Binder design against a BolA-like protein

The target is a BolA-like protein from Agaricomycetes incertae sedis.

Target sequence: MPVSQPDLEAALRNALPIDHLEILDTSSGCGQNYAVVIVSSAFEGKMTLARHRMINELLKDQISQMHAFSQKSYTPKQWETEEAKRKAAAEMKEELKTTVAESDPPASTS

Starting binder sequence: MRFYRVRFDKDRAIVAPEPGGRYLFLRYDGDNPEPAEMITFNSPEAFEEFLRANGLDSYPYLRRLR

A model of the two together, with the target as the first chain:
Amino acid sequence: MPVSQPDLEAALRNALPIDHLEILDTSSGCGQNYAVVIVSSAFEGKMTLARHRMINELLKDQISQMHAFSQKSYTPKQWETEEAKRKAAAEMKEELKTTVAESDPPASTS
Amino acid sequence: MRFYRVRFDKDRAIVAPEPGGRYLFLRYDGDNPEPAEMITFNSPEAFEEFLRANGLDSYPYLRRLR
């Protein structure tokens, strides 16, 4: 019995304030493995293990139907750092694409 | 109390049993004191499959911790 992404999203948004949420089915759409990124002010003052236990309790019915459930939890402040890392990595990939295009532009006919 | 430590270069992980035959996997990026990722596995089979898929299935790297 597969767990749906909308069910996970609804459960999380109903239970805590969500500043940013990412949900990925890592079982190729079979609903057996999910990875989530949760950004919430509710995590402020909580150690990461406490955040994990809170989320697992909130989603215990859904998680019980999965094989594996991965989570990454951030406060909004911690997320600013993670966003900066993601942005820098994306800009590095874009710089590489631009450099390749400049050094080997596609042949122009006509 | 049983804990396992997995070590690769700059990354590390700790595995702890959970109620109901589940396993908690805490992965740390480099020297970061907080886990970067936390994974719940609902069975030993799911945990073993994850280890195999990620090249972490070498038993000498899963050591009991005090």
């Amino acid at each position: 019995m597969p767990v749906s992404q909308p069910d996970l999203e609804a459960a999380l948004r109903n239970a805590l304030p969500i500043d940013h949420l990412e949900i990925l089915d890592t079982s190729s759409g079979c609903g057996q493995n999910y990875a989530v990124v949760i950004v919430s002010s509710a995590f402020e003052g909580k150690m990461t293990l406490a955040r994990h236990r809170m989320i697992n309790e909130l989603l215990k019915d859904q998680i019980s139907q999965m094989h594996a459930f991965s989570q990454k939890s951030y406060t909004p402040k911690q997320w600013e750092t993670e966003e900066a890392k993601r942005k820098a990595a994306a800009e590095m990939k874009e710089e590489l694409k631009t450099t390749v295009a400049e050094s080997d532009p596609p042949a122009s006919t006509s | 109390m049983r804990f396992y430590r997995v070590r690769f270069d700059k990354d590390r992980a700790i595995v702890a049993p959970e109620p109901g035959g589940r396993y908690l996997f805490l992965r740390y990026d480099g020297d970061n004191p907080e886990p970067a990722e936390m994974i719940t596995f609902n069975s030993p089979e799911a945990f073993e499959e994850f280890l195999r898929a990620n090249g972490l299935d070498s038993y000498p790297y899963l050591r009991r911790l005090r």

All structures and outcomes here are computed, not measured, and each effect comes from comparing predicted interfaces.

1. What does P35→N + M38→Q do to the starting binder? It is predicted to bind far worse, and the model cannot place it reliably on the target. Originally, binder P35, in a loop, rests against target T48. M38, in the binder's fourth strand, lies against L49 and H52 on a target helix and pairs its backbone with target Q71. Both edits make nonpolar side chains polar, but their effects cannot be separated.

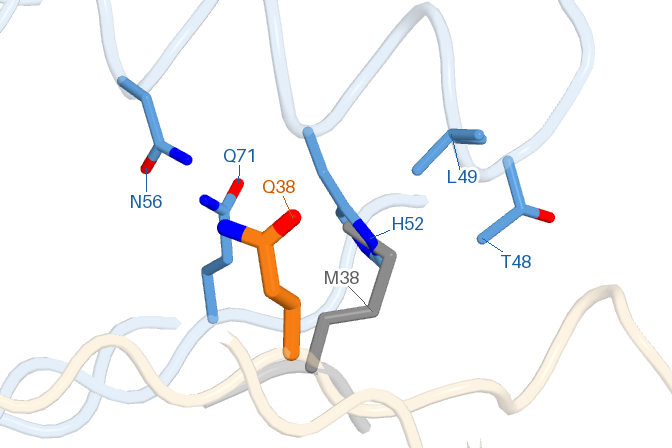
M38→Q near target L49, H52 and Q71, with the old side chain in gray, the new one in orange and target residues in blue. Here and below, any dashes link polar atoms that lie close in one sampled model; the text follows the consensus of the predictions, so the two can differ.

2. How does R27→V + E34→I + I39→F compare with the start? Predicted binding is much worse, with no dependable docking. Binder R27, in the third strand, sits near the similarly charged target K72, so removing its charge might seem helpful. However, isoleucine at loop position 34 cannot keep glutamate's hydrogen bond to target T48, and phenylalanine adds bulk where binder I39 meets target S70. Any of these edits could be responsible.

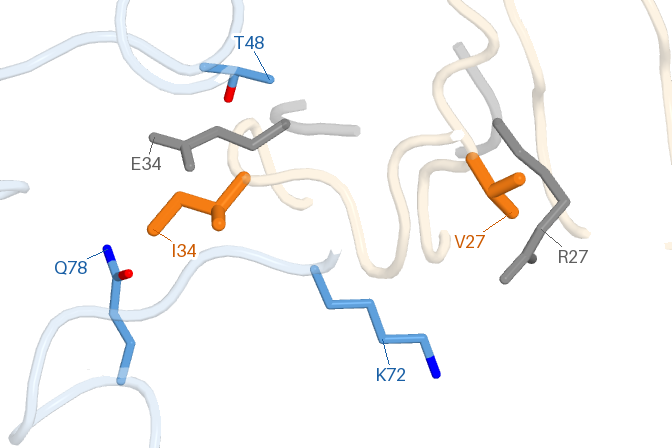
E34→I and R27→V, shown with target T48, K72 and Q78.

3. What happens with M38→Y + I39→N, neighbors in the fourth strand? This design is predicted to bind far worse than the start, and its position is uncertain. A rigid ring replaces the flexible methionine beside target L49 and H52, while asparagine, which suits strands poorly, replaces the isoleucine against target S70. Either might disturb the pairing of binder and target strands.

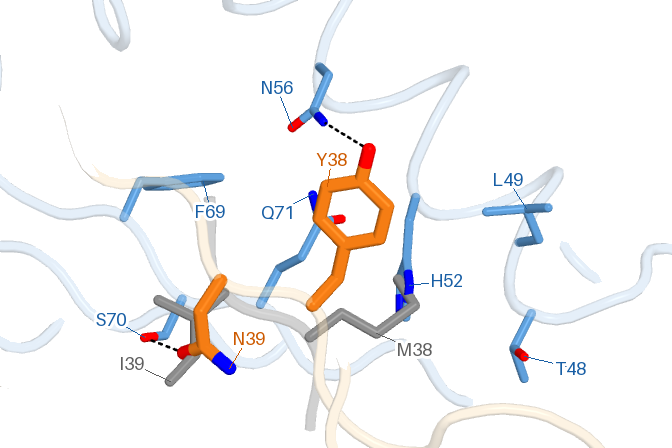
M38→Y and I39→N, with target L49, H52, S70 and Q71.

4. What comes of E18→Y + L24→I + R27→Q, in the second and third strands? The prediction is for far worse binding than the start, without a trustworthy complex. Binder E18 originally forms a salt bridge with target R53, which tyrosine cannot do. L24 only grazes target L49, and R27→Q removes the positive charge near target K72. The salt bridge is a plausible loss, though it is not tested alone.

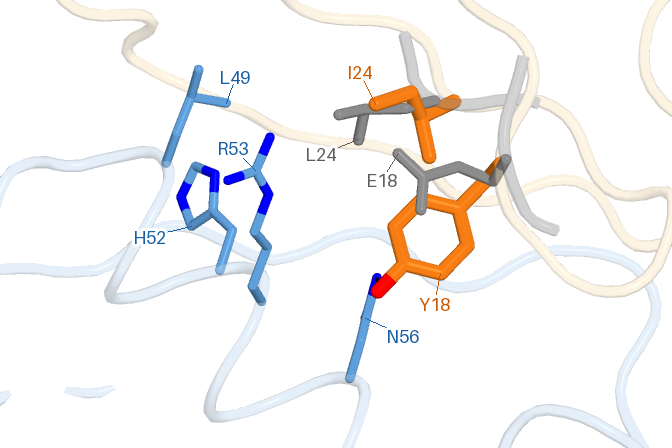
E18→Y and L24→I, with target L49, H52, R53 and N56.

5. How does the binder fare with E18→Q + N42→Y? It is predicted to bind worse than the start, and no reliable arrangement emerges. Glutamine keeps roughly the shape of E18 but lacks the charge that pairs with target R53. Binder N42, just beyond the fourth strand, hydrogen-bonds to the backbone of target I63 and M66. A large tyrosine is unlikely to reproduce that compact polar fit.

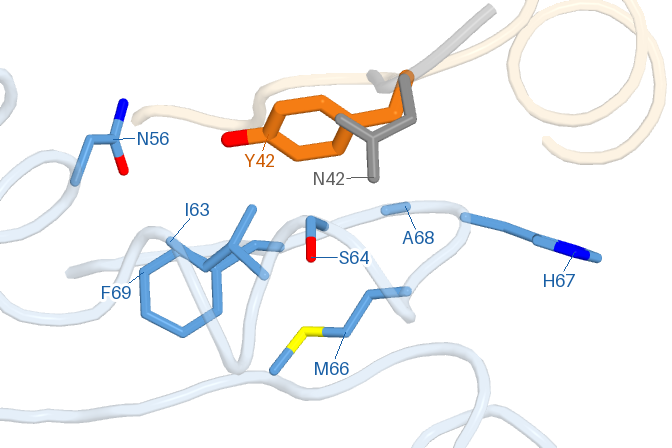
N42→Y, with target I63, M66 and H67.

6. What is the effect of R5→E + M38→Q + T40→L? The design is predicted to bind better and becomes the running best. Binder Q38 gives up methionine's contact with target L49 but hydrogen-bonds to H52 and N56, while binder L26 and P35 now reach L49. L40 loses threonine's hydrogen bond to N56, and the backbone pairings with target Q71 and F69 persist. Position 5, in the first strand, makes no lasting contact either way. A polar residue at 38 may suit the polar H52 and N56, and its acceptance here casts suspicion on P35→N in design 1.

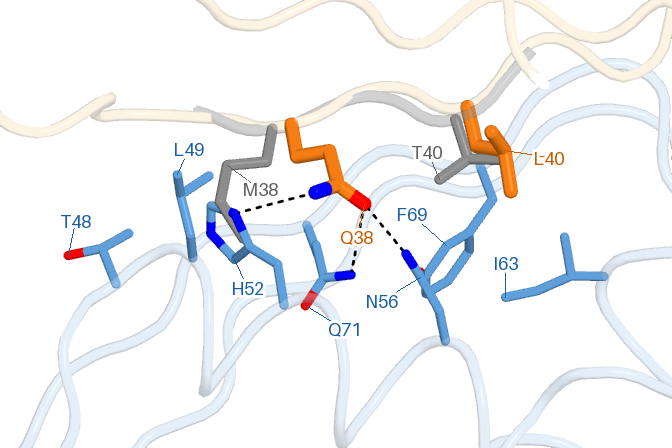
M38→Q and T40→L, with target L49, H52, N56, F69 and Q71.

7. Where does R27→V + L40→V lead? Predicted binding is far worse than for the running best, and the binder cannot be docked with confidence. Binder L40 pairs with target F69 through its backbone, which valine could also do, and V27 removes a like charge near target K72. These contacts do not explain the loss, although every design replacing R27 has now fared badly.

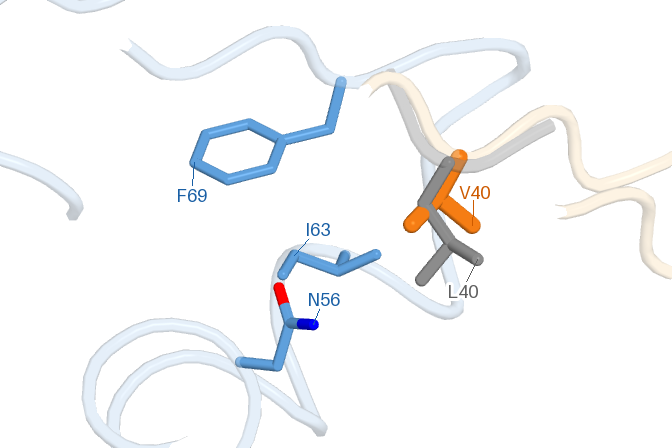
L40→V, with target N56, I63 and F69.

8. What does E34→Q + Q38→M + F41→L change? The binder is predicted to bind worse than the running best. Its M38 still touches target H52 but lacks glutamine's hydrogen bonds to H52 and N56. In the same strand, L41 only brushes target H67 and A68, whereas phenylalanine sat firmly against A68. Binder Q34 trades contacts with the target T48 side chain for a bond to its backbone and contact with M47. Lost polar bonds and looser packing may both contribute.

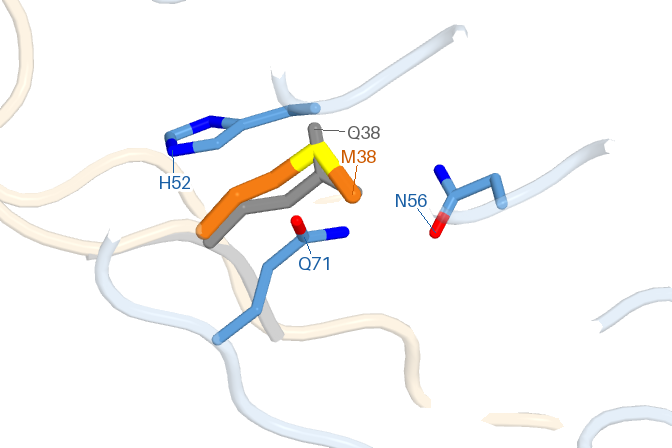
Q38→M, with target H52, N56 and Q71.

9. How does L26→Y + E34→Y + Q38→L turn out? It is also predicted to bind worse than the running best. Binder Y26, in the third strand, meets target L49 as leucine did, but Y34 loses the hydrogen bond to T48 and hardly reaches it. L38 lies against target H52 and Q71 with no side-chain hydrogen bonds. Together with design 8, this suggests a preference for polarity at 38, although both designs also replace E34.

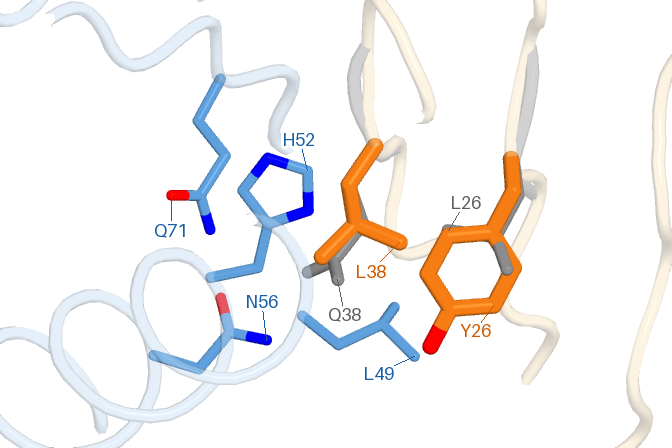
Q38→L and L26→Y, with target L49, H52, N56 and Q71.

10. What follows from P35→T + A46→H? Binding is predicted to be much worse, and the model finds no convincing placement. In the running best, binder P35 nestles against target T48 and L49, and A46, in the binder's helix, touches target H67. Threonine may loosen a loop that proline holds in shape, or histidine may crowd H67.

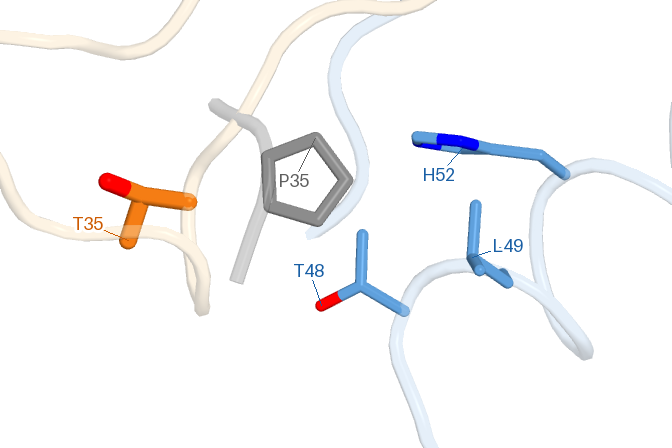
P35→T laid onto the earlier design's pose, with target T48, L49 and H52.

11. What about D29→E + R66→N, both in binder loops? This design is predicted to bind better and takes over as the running best. Neither original residue holds a contact with the target, and nor does the new N66. The longer E29 just reaches target K85. Their opposite charges may help, but so faint a contact does not really explain the gain.

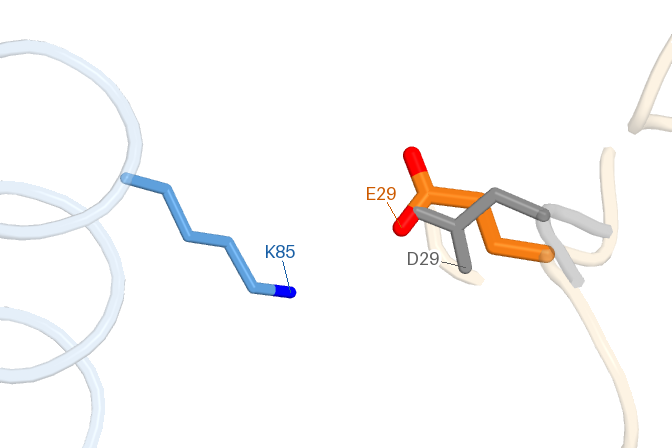
D29→E, with target K85.

12. What does Q38→T + A53→R bring? The design is predicted to bind far better, so both edits are carried forward. Binder T38 keeps the hydrogen bond and packing with target H52 and the backbone pairing with Q71, but drops glutamine's side-chain bonds to N56 and Q71. R53, in the binder's helix, skims target T26 and N33, which alanine did not engage. Binder E34 loses its packing against T48, and P35 leaves L49. The contacts alone do not account for the gain. Threonine favors strands and may steady this one, but the credit belongs to the pair.

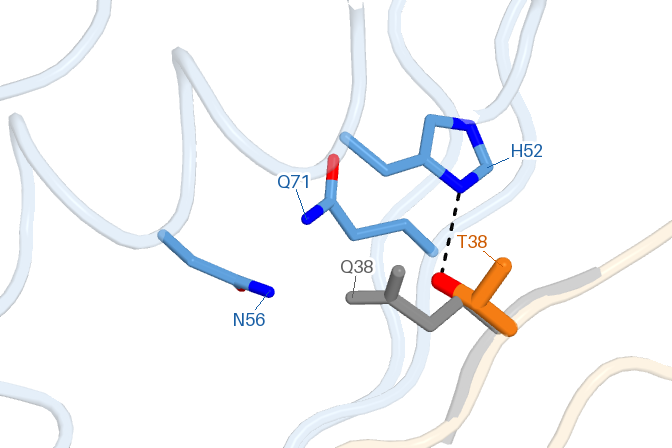
Q38→T, with target H52, N56 and Q71.

13. How do the loop edits P35→N + N42→S play out? The result is predicted to bind far worse than the running best. Binder N35 loses proline's contact with target T48. Its neighbor E34 leaves target M47 and now bonds to T48 through its own backbone rather than the target's. Binder S42 bonds to the backbone of target M66 and H67 but no longer reaches I63. The changes at 34 and 35 suggest that this loop has shifted.

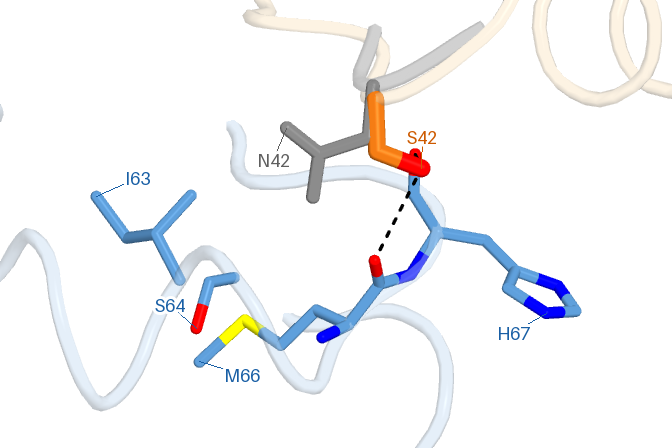
N42→S, with target I63, M66 and H67.

14. What happens when the edits are N42→S + A46→V? Predicted binding is about the same, and the running best stays. Binder S42 gives up asparagine's bonds to target I63 and M66, instead touching H67 and bonding to its backbone. V46 meets H67 as alanine did. Serine thus seems tolerable, which points to P35→N as the main problem in design 13, unless V46 is compensating here.

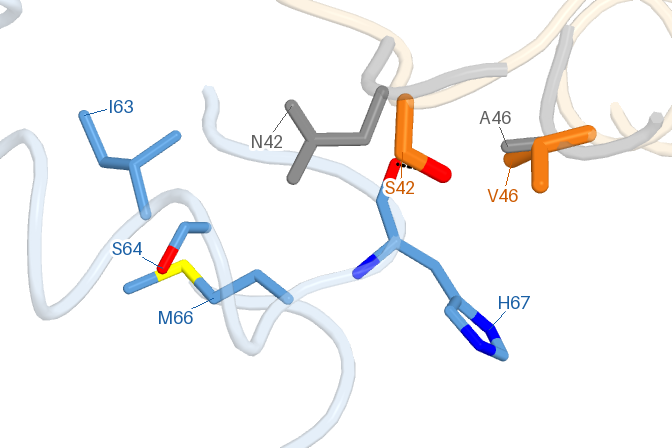
N42→S and A46→V, with target I63, M66 and H67.

15. What is the result of P35→N + T38→Q? The model predicts far worse binding than for the running best. Binder Q38 regains a hydrogen bond to target N56 but lacks threonine's bond to H52. N35 moves from target T48 to Y74, and binder E34 again loses M47 and the T48 backbone. The same losses occurred with T38 present in design 13, suggesting that they follow from replacing proline.

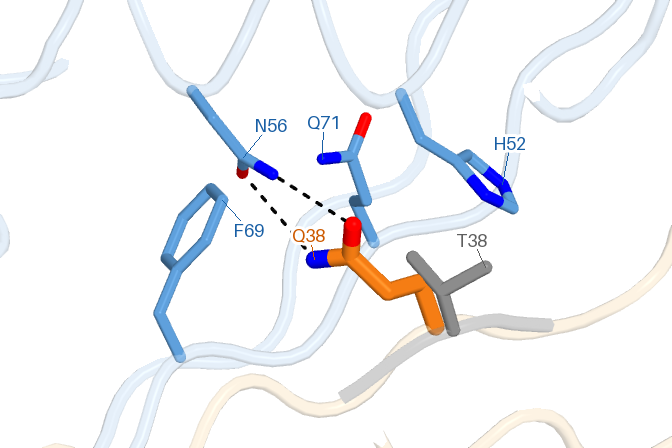
T38→Q, with target H52, N56 and Q71.

16. How does P35→N + T38→Q + A46→V compare with the running best? It too is predicted to bind far worse. Binder N35 makes only glancing contact with target T48, K72 and Q78, Q38 again bonds to N56 instead of H52, and E34 suffers the same losses. V46, the only difference from design 15, keeps the contact with target H67 but offers no rescue.

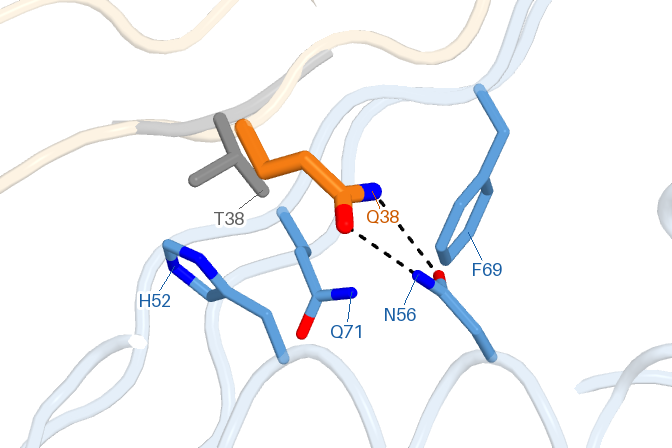
T38→Q, with target H52, N56, F69 and Q71.

17. What does A36→P + T38→Q + N42→S do? Predicted binding falls far below the running best, with no reliable docking. Binder A36, in the fourth strand, lightly touches target Q71 and K72. Proline lacks a backbone NH and may distort that strand. Q38 and S42 have each appeared in well-docked designs, making A36→P the likeliest cause, though it is not isolated.

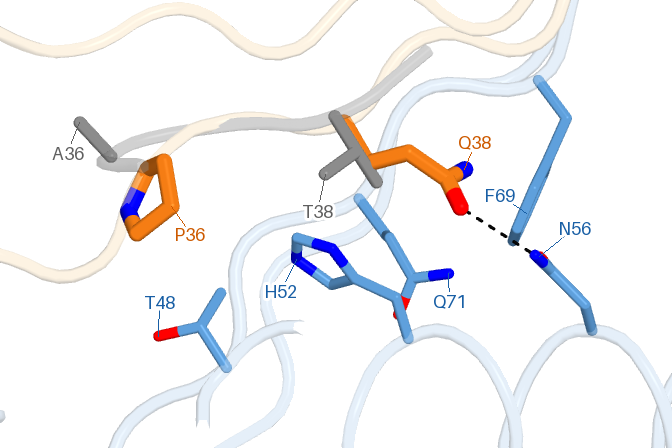
T38→Q and A36→P, with target T48, H52, N56 and Q71.

The best overall is design 12, which carries R5→E + D29→E + M38→T + T40→L + A53→R + R66→N. It has a confidently modelled interface and is predicted to bind far better than the start.

Final binder sequence: MRFYEVRFDKDRAIVAPEPGGRYLFLRYEGDNPEPAETILFNSPEAFEEFLRRNGLDSYPYLRRLN

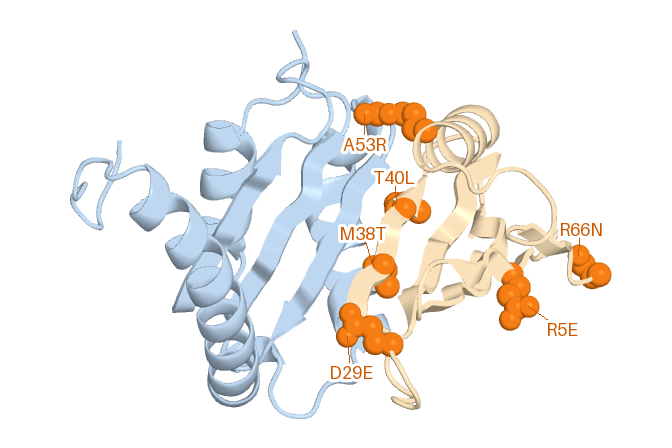
The final complex, with the target in pale blue, the binder in pale orange and side chains that differ from the start as orange spheres.

The predictions favor a binder strand that pairs with the target's, through backbone bonds from binder 38 to Q71 and from binder 40 to F69. At 38 they favor a polar side chain that can bond to target H52, with threonine in the best design. Along that strand, binder E37 bonds to target S70 and lies against K72, while nonpolar I39, L40 and F41 cover target S70, N56 and A68 respectively.

At one end of the strand, the predictions favor binder P35 against target T48, with E34 hydrogen-bonding to the same residue. At the other, they favor a small polar residue at 42, asparagine or serine, to bond with the target backbone around H67, and alanine or valine at 46. An acidic binder E18 complements target R53.

The predictions argue most consistently against replacing P35. They also discourage removing R27 despite its charge, putting proline at 36, and placing bulkier rings at 38, 39, 42 or 46. Every edit came with others, so these preferences for single positions remain inferences.